Q: What is the target, and where is its site?

A: It is Group-specific protein from Bacillus cereus, or possibly one domain of it. The site lies mostly on strands, with a little helix and loop.

Q: The target sequence is: MNNRRLEFDYKTASCADLGHGLKRYYWMKEIQIVGNEYLDIQLAVQENQAVIGTGFSTHPLQNIYGVGTRPIYQFIMIISLYNAEAANVETKVLLNVWAMAIEWSER

The starting binder, a nanobody, is: QVQLQESGGGLVEAGGSLRLSCLGSGLTSSNDARGWFRQAPGKEREFVASINGNEGATNYADSVKGRFTISRDNAKNTVYLQMSSLKPEDTAVYYCAGFFASPDFVWGQGTQVTVSS

Structure prediction before any mutation:
Amino acid sequence: MNNRRLEFDYKTASCADLGHGLKRYYWMKEIQIVGNEYLDIQLAVQENQAVIGTGFSTHPLQNIYGVGTRPIYQFIMIISLYNAEAANVETKVLLNVWAMAIEWSER
Amino acid sequence: QVQLQESGGGLVEAGGSLRLSCLGSGLTSSNDARGWFRQAPGKEREFVASINGNEGATNYADSVKGRFTISRDNAKNTVYLQMSSLKPEDTAVYYCAGFFASPDFVWGQGTQVTVSS
Repeated sequence: MNNRRLEFDYKTASCADLGHGLKRYYWMKEIQIVGNEYLDIQLAVQENQAVIGTGFSTHPLQNIYGVGTRPIYQFIMIISLYNAEAANVETKVLLNVWAMAIEWSER
Repeated sequence: QVQLQESGGGLVEAGGSLRLSCLGSGLTSSNDARGWFRQAPGKEREFVASINGNEGATNYADSVKGRFTISRDNAKNTVYLQMSSLKPEDTAVYYCAGFFASPDFVWGQGTQVTVSS
């Protein structure tokens, strides 16, 4: 079974410049996850950056858990979410996700 | 402190239009994500629309798609919700919300929209 994947990239992000080459990217999107299913969230920053932190929250709080994170490249992270509701229950929620990135592609 | 202030609510007849405004103050960046939510009496607060900062990507709840338009004016730190073809079911307190670098999530105080039949 393939996890459904939502893709976010820096072109659609809000961005806070924290100085010293450090930036935080964040996205807000309404999502729907069926109970007992997984959803992968792919976050891409700029290719000359590395993701050094990531996280999510839902509004309202729901029975949705982050079950793993993994890099694809230094500038792409995946967060895997799981909806712990019963299999036929659909959960609609506002997802906030963020990635903290640092300048990386030194020569 | 980051604060959000809604305005533009009021009483309107069905089929009418209103424009809500969400003014941000205390912002450290003009490219924040903002959204509109609404809460009718006895119901849970529900998502209406959102707009991302950089490219202006928008999302809408199915119940308002085609009737409401979210937009922003970064020079004024203001996000708008243009509501058209209003229905009695659109009656609610409308809240602006934003995700900022700090704090994580900020809500406005809300503005009442009442749609009479």

How should I read the results?

A: Structures and shifts in binding are all computed predictions, not observations. Numbering is sequential along each chain, with no antibody scheme.

Q: What does F105V do in CDR3?

A: Predicted affinity falls. The binder's Phe105 rests against the target's Met28, His59, Leu94 and Asn96, and with valine no reliable binding arrangement emerges. The starting design seems to depend on that ring.

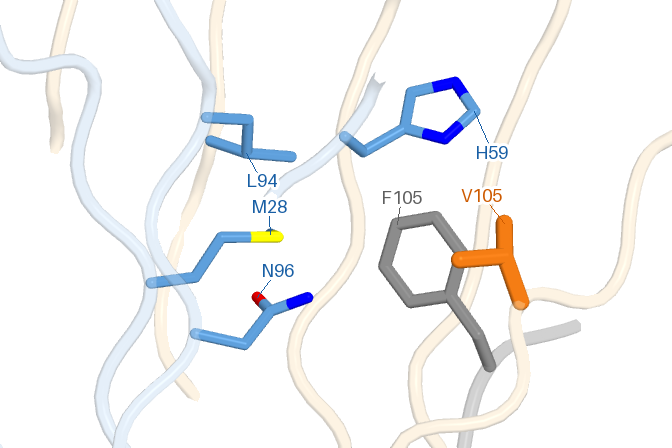
F105V near target Met28, His59, Leu94 and Asn96, with the old side chain gray, the new one orange and target residues blue. The close-ups each come from a single predicted structure, whose polar contacts are dashed; only those that persist from model to model count as bonds in the text.

Q: And G53L, in CDR2?

A: It is predicted to bind worse. The binder's Gly53 backbone hydrogen-bonds to target Ser14, while the leucine design has no clear placement. There may be little room for a side chain here.

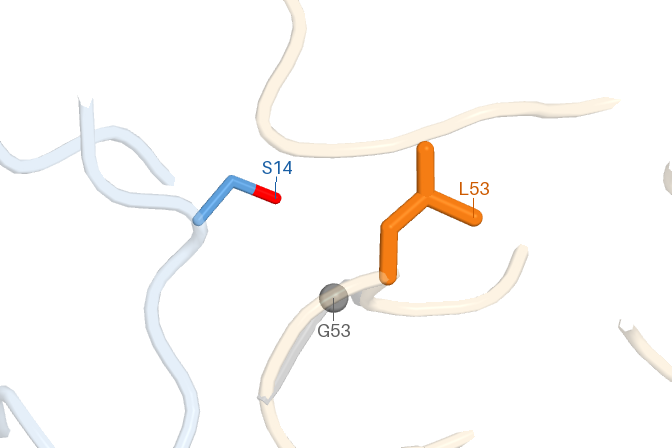
G53L laid onto the earlier design's pose, beside target Ser14.

Q: What about A33W, in CDR1?

A: Predicted binding is weaker. The binder's Ala33 contacts target Met28 and makes a backbone hydrogen bond to Ser14. With tryptophan the docking is uncertain, perhaps because the interface as it stands cannot accommodate the ring.

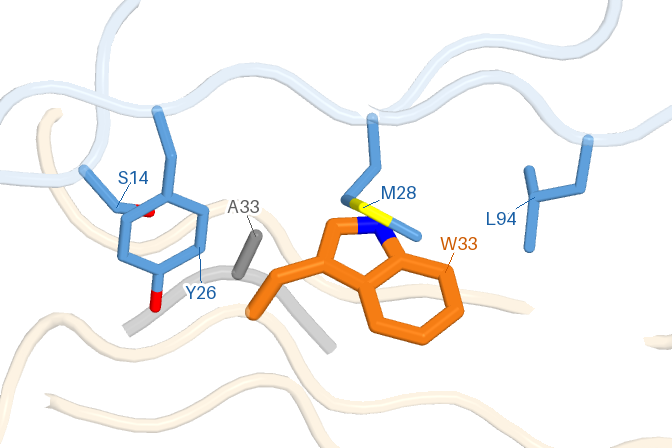
A33W with target Ser14, Tyr26, Met28 and Leu94.

Q: How does D32W fare, next door?

A: Predicted affinity is about the same. The binder's Asp32 only grazes target Ser14, whereas tryptophan lies against Ala16 and Tyr26. Binder Ser29 loses its hydrogen bond to the target's Cys15 backbone, possibly cancelling the gain. The starting design stays.

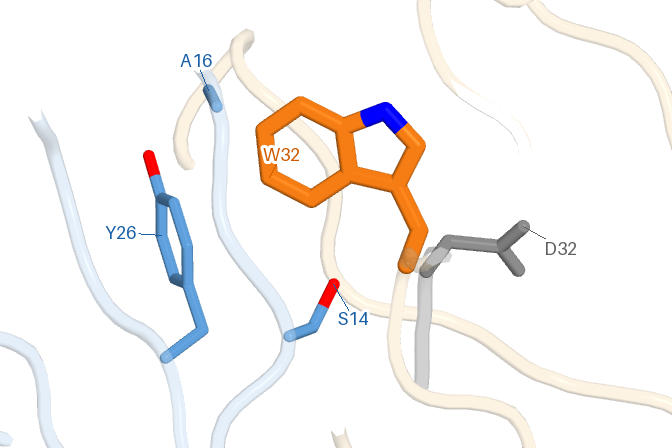
D32W with target Ser14, Ala16 and Tyr26.

Q: What about A33W/N52Q/A101Y, one change in each CDR?

A: Predicted affinity rises sharply, making this the best design so far. Binder residue 33 shifts its backbone hydrogen bond from target Ser14 to Tyr26 and reaches Leu94 as well as Met28. Where binder Asn52 bonds to target Thr12, the longer Gln52 bonds to Ser14 and the backbone of Tyr26 and Met28, and leans on Trp27. Binder Tyr101 packs against target Arg24, replacing a backbone hydrogen bond.

The binder's Asp32 and Phe99 also gain hydrogen bonds to target Tyr26, while its Ser29 and Gly53 lose theirs. Since A33W alone does worse, the changes probably cooperate, and none can take sole credit. All three carry forward.

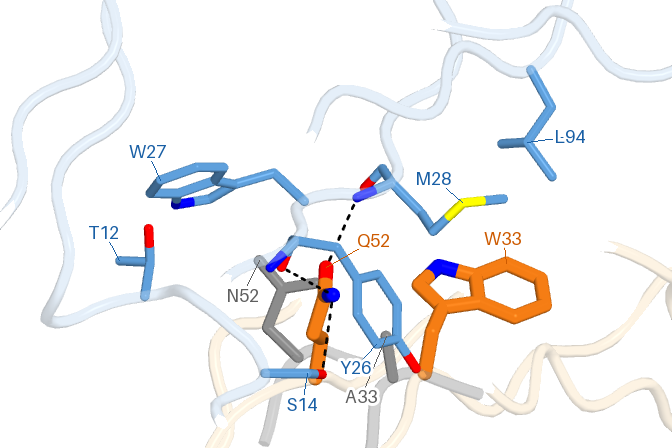
N52Q and A33W with target Thr12, Ser14, Tyr26, Trp27, Met28 and Leu94.

Q: From there, what does D32F/G53Q/E55D do?

A: Predicted binding is much weaker, with no dependable pose. Phenylalanine cannot reproduce the hydrogen bond from binder Asp32 to target Tyr26. The two CDR2 positions have only slight contacts but may share the blame.

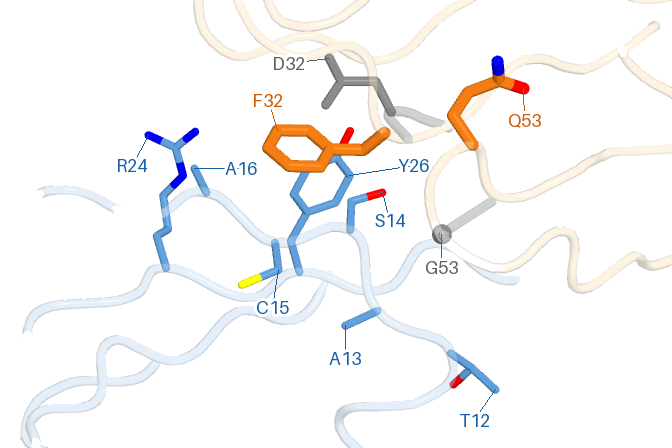
D32F and G53Q laid onto the earlier design's pose, near target Thr12, Ser14 and Tyr26.

Q: And E55D alone?

A: Predicted affinity falls. Either acid merely brushes target Lys11, so the contacts do not explain it.

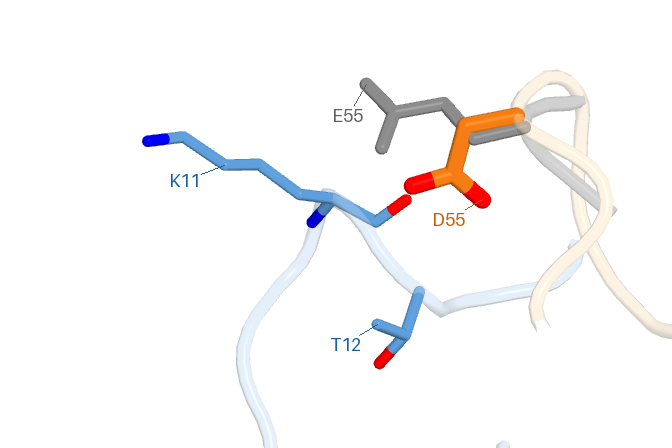
E55D with target Lys11 and Thr12.

Q: What happens with W33M?

A: This design is predicted to bind far worse. The binder's Trp33 covers target Met28 and Leu94, and methionine leaves the complex poorly defined. Hydrophobic character alone seems insufficient without the broad, rigid ring.

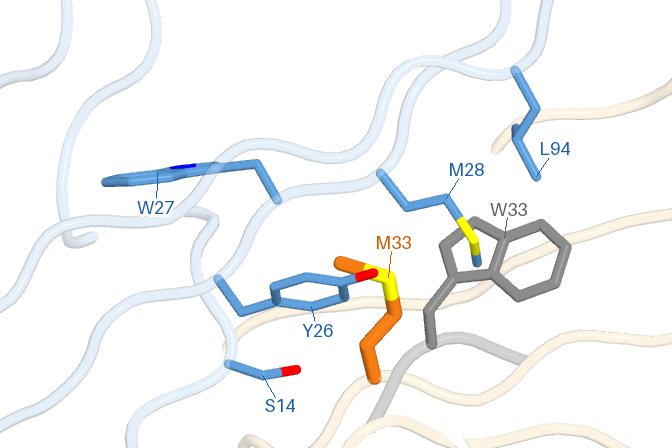
W33M with target Tyr26, Met28 and Leu94.

Q: How about Q52N/N54R/A57S, all in CDR2?

A: Predicted affinity falls steeply. Binder Asn52 keeps the hydrogen bond to target Ser14 but loses Trp27 and the backbone of Tyr26 and Met28. Binder Asn31 also loses its bond to target Cys15. Contacts at the other two changed positions stay similar, so the shorter amide is the likeliest cause, though it is not isolated.

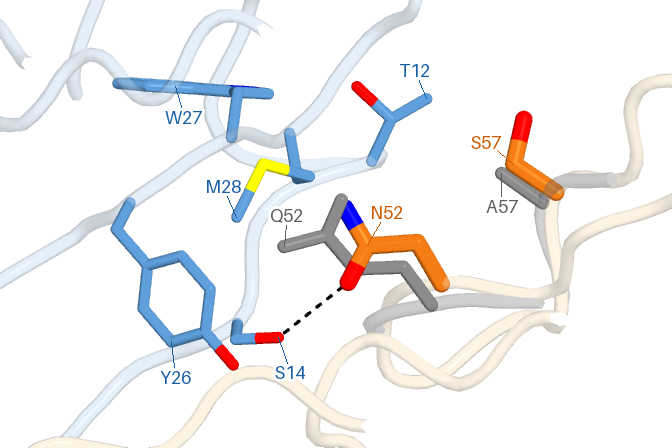
Q52N and A57S with target Thr12, Ser14, Tyr26, Trp27 and Met28.

Q: And D32V/F99G/Y101V?

A: Predicted binding is weaker. In CDR3, binder Phe99 spans the target's Tyr26, Met28, His59 and Asn96, while glycine hardly reaches Tyr26. The valines give up the hydrogen bond from binder Asp32 to target Tyr26 and the packing against Arg24. Any of these losses could contribute.

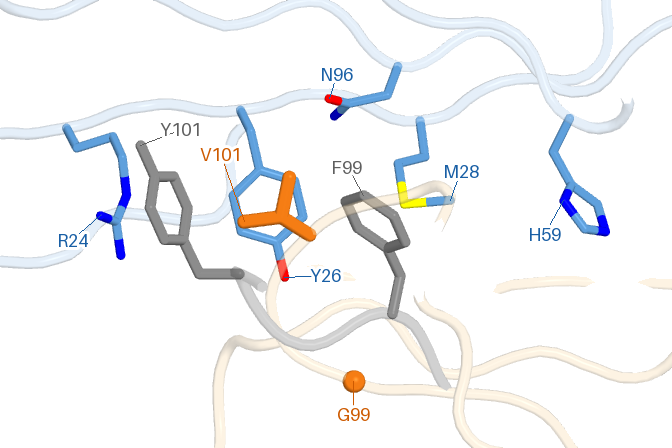
F99G and Y101V with target Arg24, Tyr26, Met28, His59 and Asn96.

Q: What does G53L/E55Q/Y101E give?

A: It is predicted to bind much worse, without a settled placement. Glutamate might seem a natural partner for target Arg24, but it removes the ring lying against that residue. G53L, already unfavorable in the starting design, and E55Q could also matter.

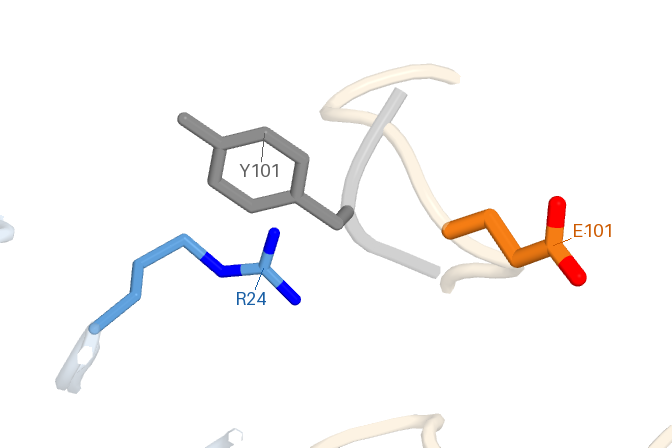
Y101E laid onto the earlier design's pose, beside target Arg24.

Q: What about N31S/W33F/N59K?

A: Predicted affinity falls a long way, and no trustworthy pose remains. The changes affect binder Asn31, which bonds to target Ser14 and Cys15, and binder Asn59 in CDR2, which skims target Lys29. Phenylalanine may cover target Met28 and Leu94 less well than tryptophan, and the new lysine may repel Lys29, but the effects cannot be separated.

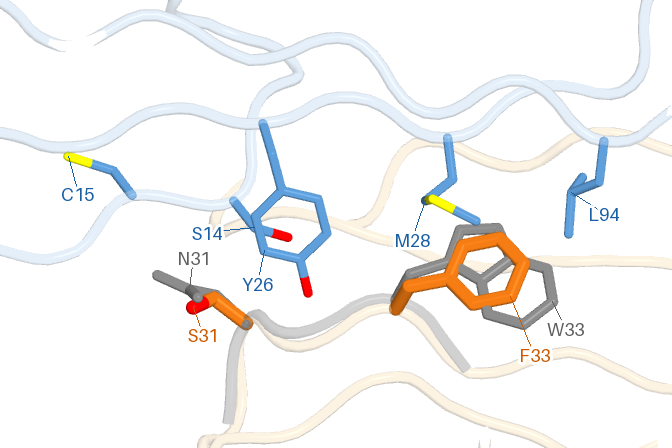
W33F and N31S laid onto the earlier design's pose, with target Ser14, Cys15, Tyr26, Met28 and Leu94.

Q: And G53V/Y101S/F105L?

A: Predicted binding is far weaker, and the docking is unclear. Serine removes the ring against target Arg24, valine may strain CDR2, and leucine alters a contact with target Met28, His59 and Leu94. Which matters most is unknown.

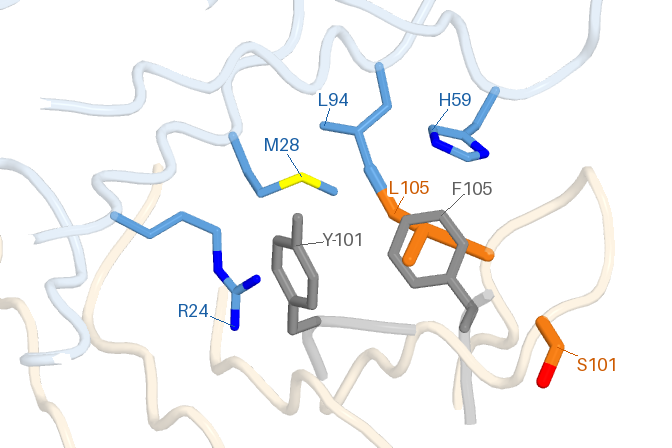
F105L and Y101S with target Arg24, Met28, His59 and Leu94.

Q: How does W33A/Q52N/F100Y do?

A: It is predicted to bind far worse, with no convincing complex. Binder Phe100 has no lasting target contact, so undoing the Trp33 and Gln52 hold on target Tyr26 through Met28 is the more plausible cause.

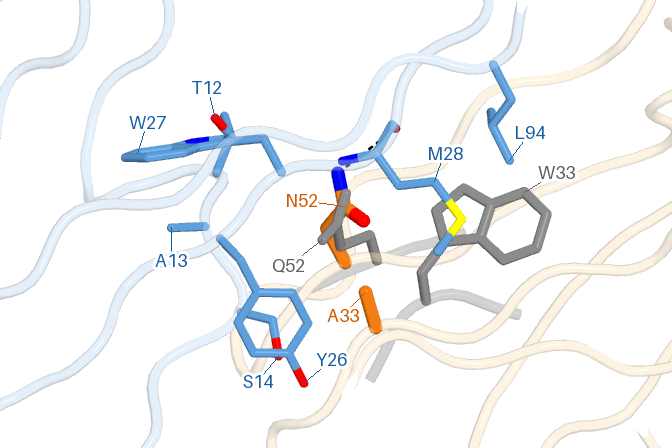
Q52N and W33A with target Ser14, Tyr26, Trp27, Met28 and Leu94.

Q: What does N31D do in CDR1?

A: Predicted affinity is essentially unchanged. Aspartate has a similar shape and keeps the hydrogen bonds to target Ser14 and Cys15. The best design so far retains Asn31.

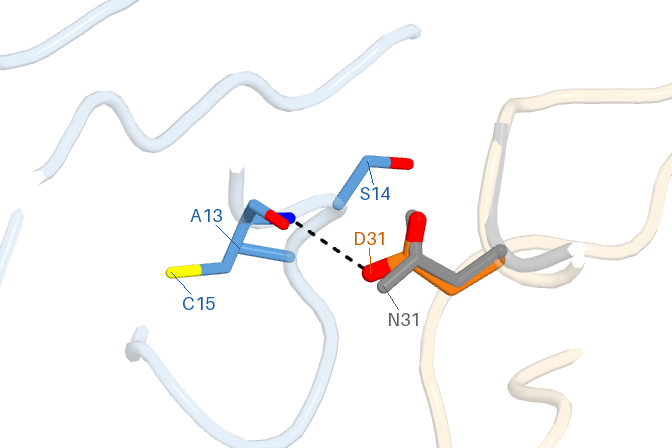
N31D with target Ala13, Ser14 and Cys15.

Q: And F105V on the best design so far?

A: Predicted binding is stronger, and the change carries forward. Binder Val105 keeps target His59 and Leu94 but releases Met28. Binder Trp33 gains a hydrogen bond to the Met28 backbone, and binder Tyr101 adds packing against target Tyr26 and Trp98. The smaller residue may let these rings settle. The starting design lacks both, which could explain why the same change hurts there.

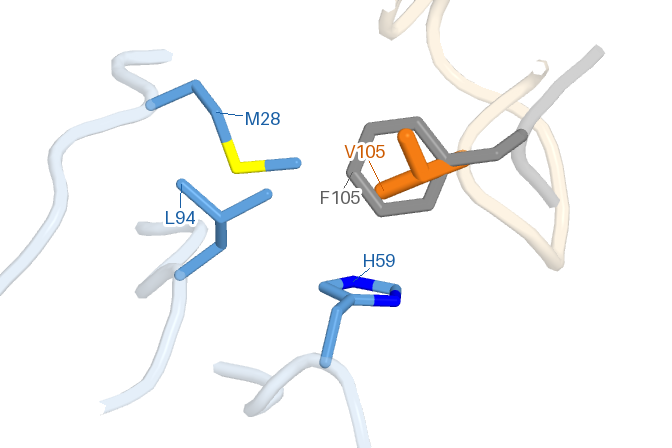
F105V with target Met28, His59 and Leu94.

Q: What about N31F/F99Y/Y101D?

A: Predicted affinity falls sharply. The binder's Phe31 and Asp101 make no stable contact, and its Tyr99 keeps only target His59. Binder Gln52 also loses target Trp27, and binder Asn59 its hydrogen bond to Lys29. The damage appears spread over all three loops.

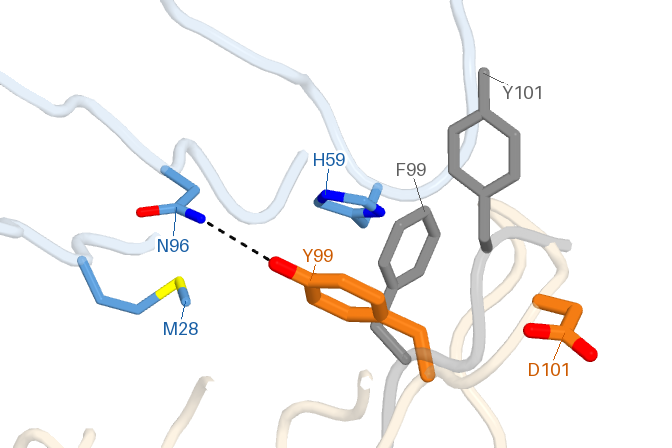
F99Y and Y101D, with the old binder laid onto the new pose, near target Met28, His59 and Asn96.

Q: And N31D/E55G/Y101A?

A: Predicted binding is much weaker, with no well-defined pose. N31D alone is neutral in the earlier design, so suspicion falls on losing the ring against target Arg24, Tyr26 and Trp98, or on E55G.

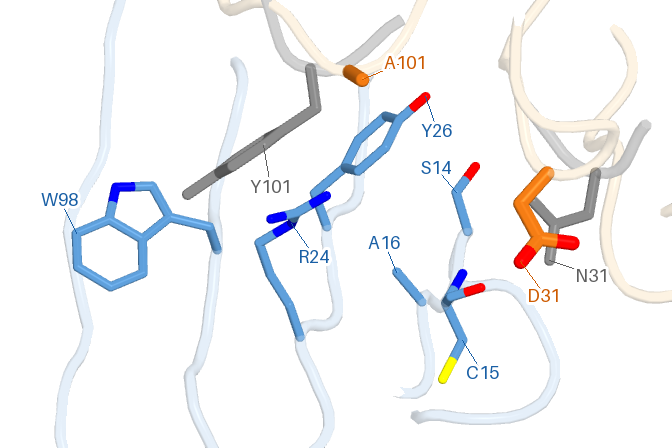
N31D and Y101A laid onto the earlier design's pose, with target Ser14, Cys15, Arg24, Tyr26 and Trp98.

Q: Which design is best overall?

A: A33W/N52Q/A101Y/F105V, which has a confidently modelled interface and is predicted to bind far better than the start. Its sequence is: QVQLQESGGGLVEAGGSLRLSCLGSGLTSSNDWRGWFRQAPGKEREFVASIQGNEGATNYADSVKGRFTISRDNAKNTVYLQMSSLKPEDTAVYYCAGFFYSPDVVWGQGTQVTVSS

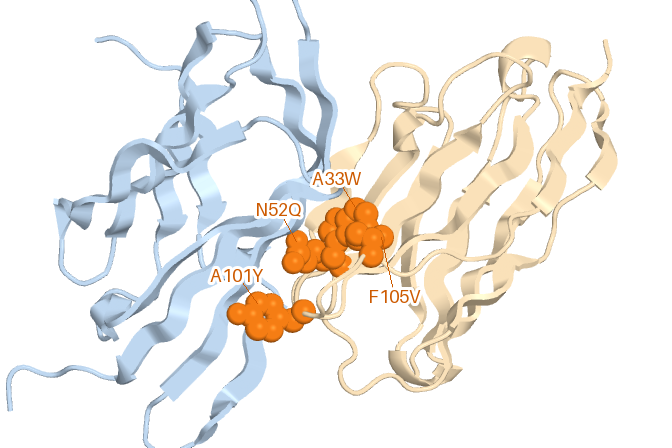
The whole final complex, target pale blue and binder pale orange, with side chains that differ from the start as orange spheres.

Q: What does this target want from a binder?

A: The predictions favor aromatic packing and hydrogen bonds along the target's strand from Tyr26 to Met28. On the binder, that means tryptophan at 33 together with glutamine at 52, long enough to reach the strand's backbone. Binder Phe99 covers target Tyr26, Met28, His59 and Asn96, and binder Tyr101 meets Arg24, Tyr26 and Trp98. With those in place, valine suits binder position 105 better than phenylalanine. Asparagine or aspartate at binder position 31 bonds to target Ser14 and Cys15, and binder Asp32 to Tyr26.

The predictions disfavor replacing the binder's Trp33 in this setting or shortening its Glu55. Designs that enlarge its Gly53, shorten Gln52 or replace Phe99 or Tyr101 also fare worse, though that evidence comes mostly from combined changes.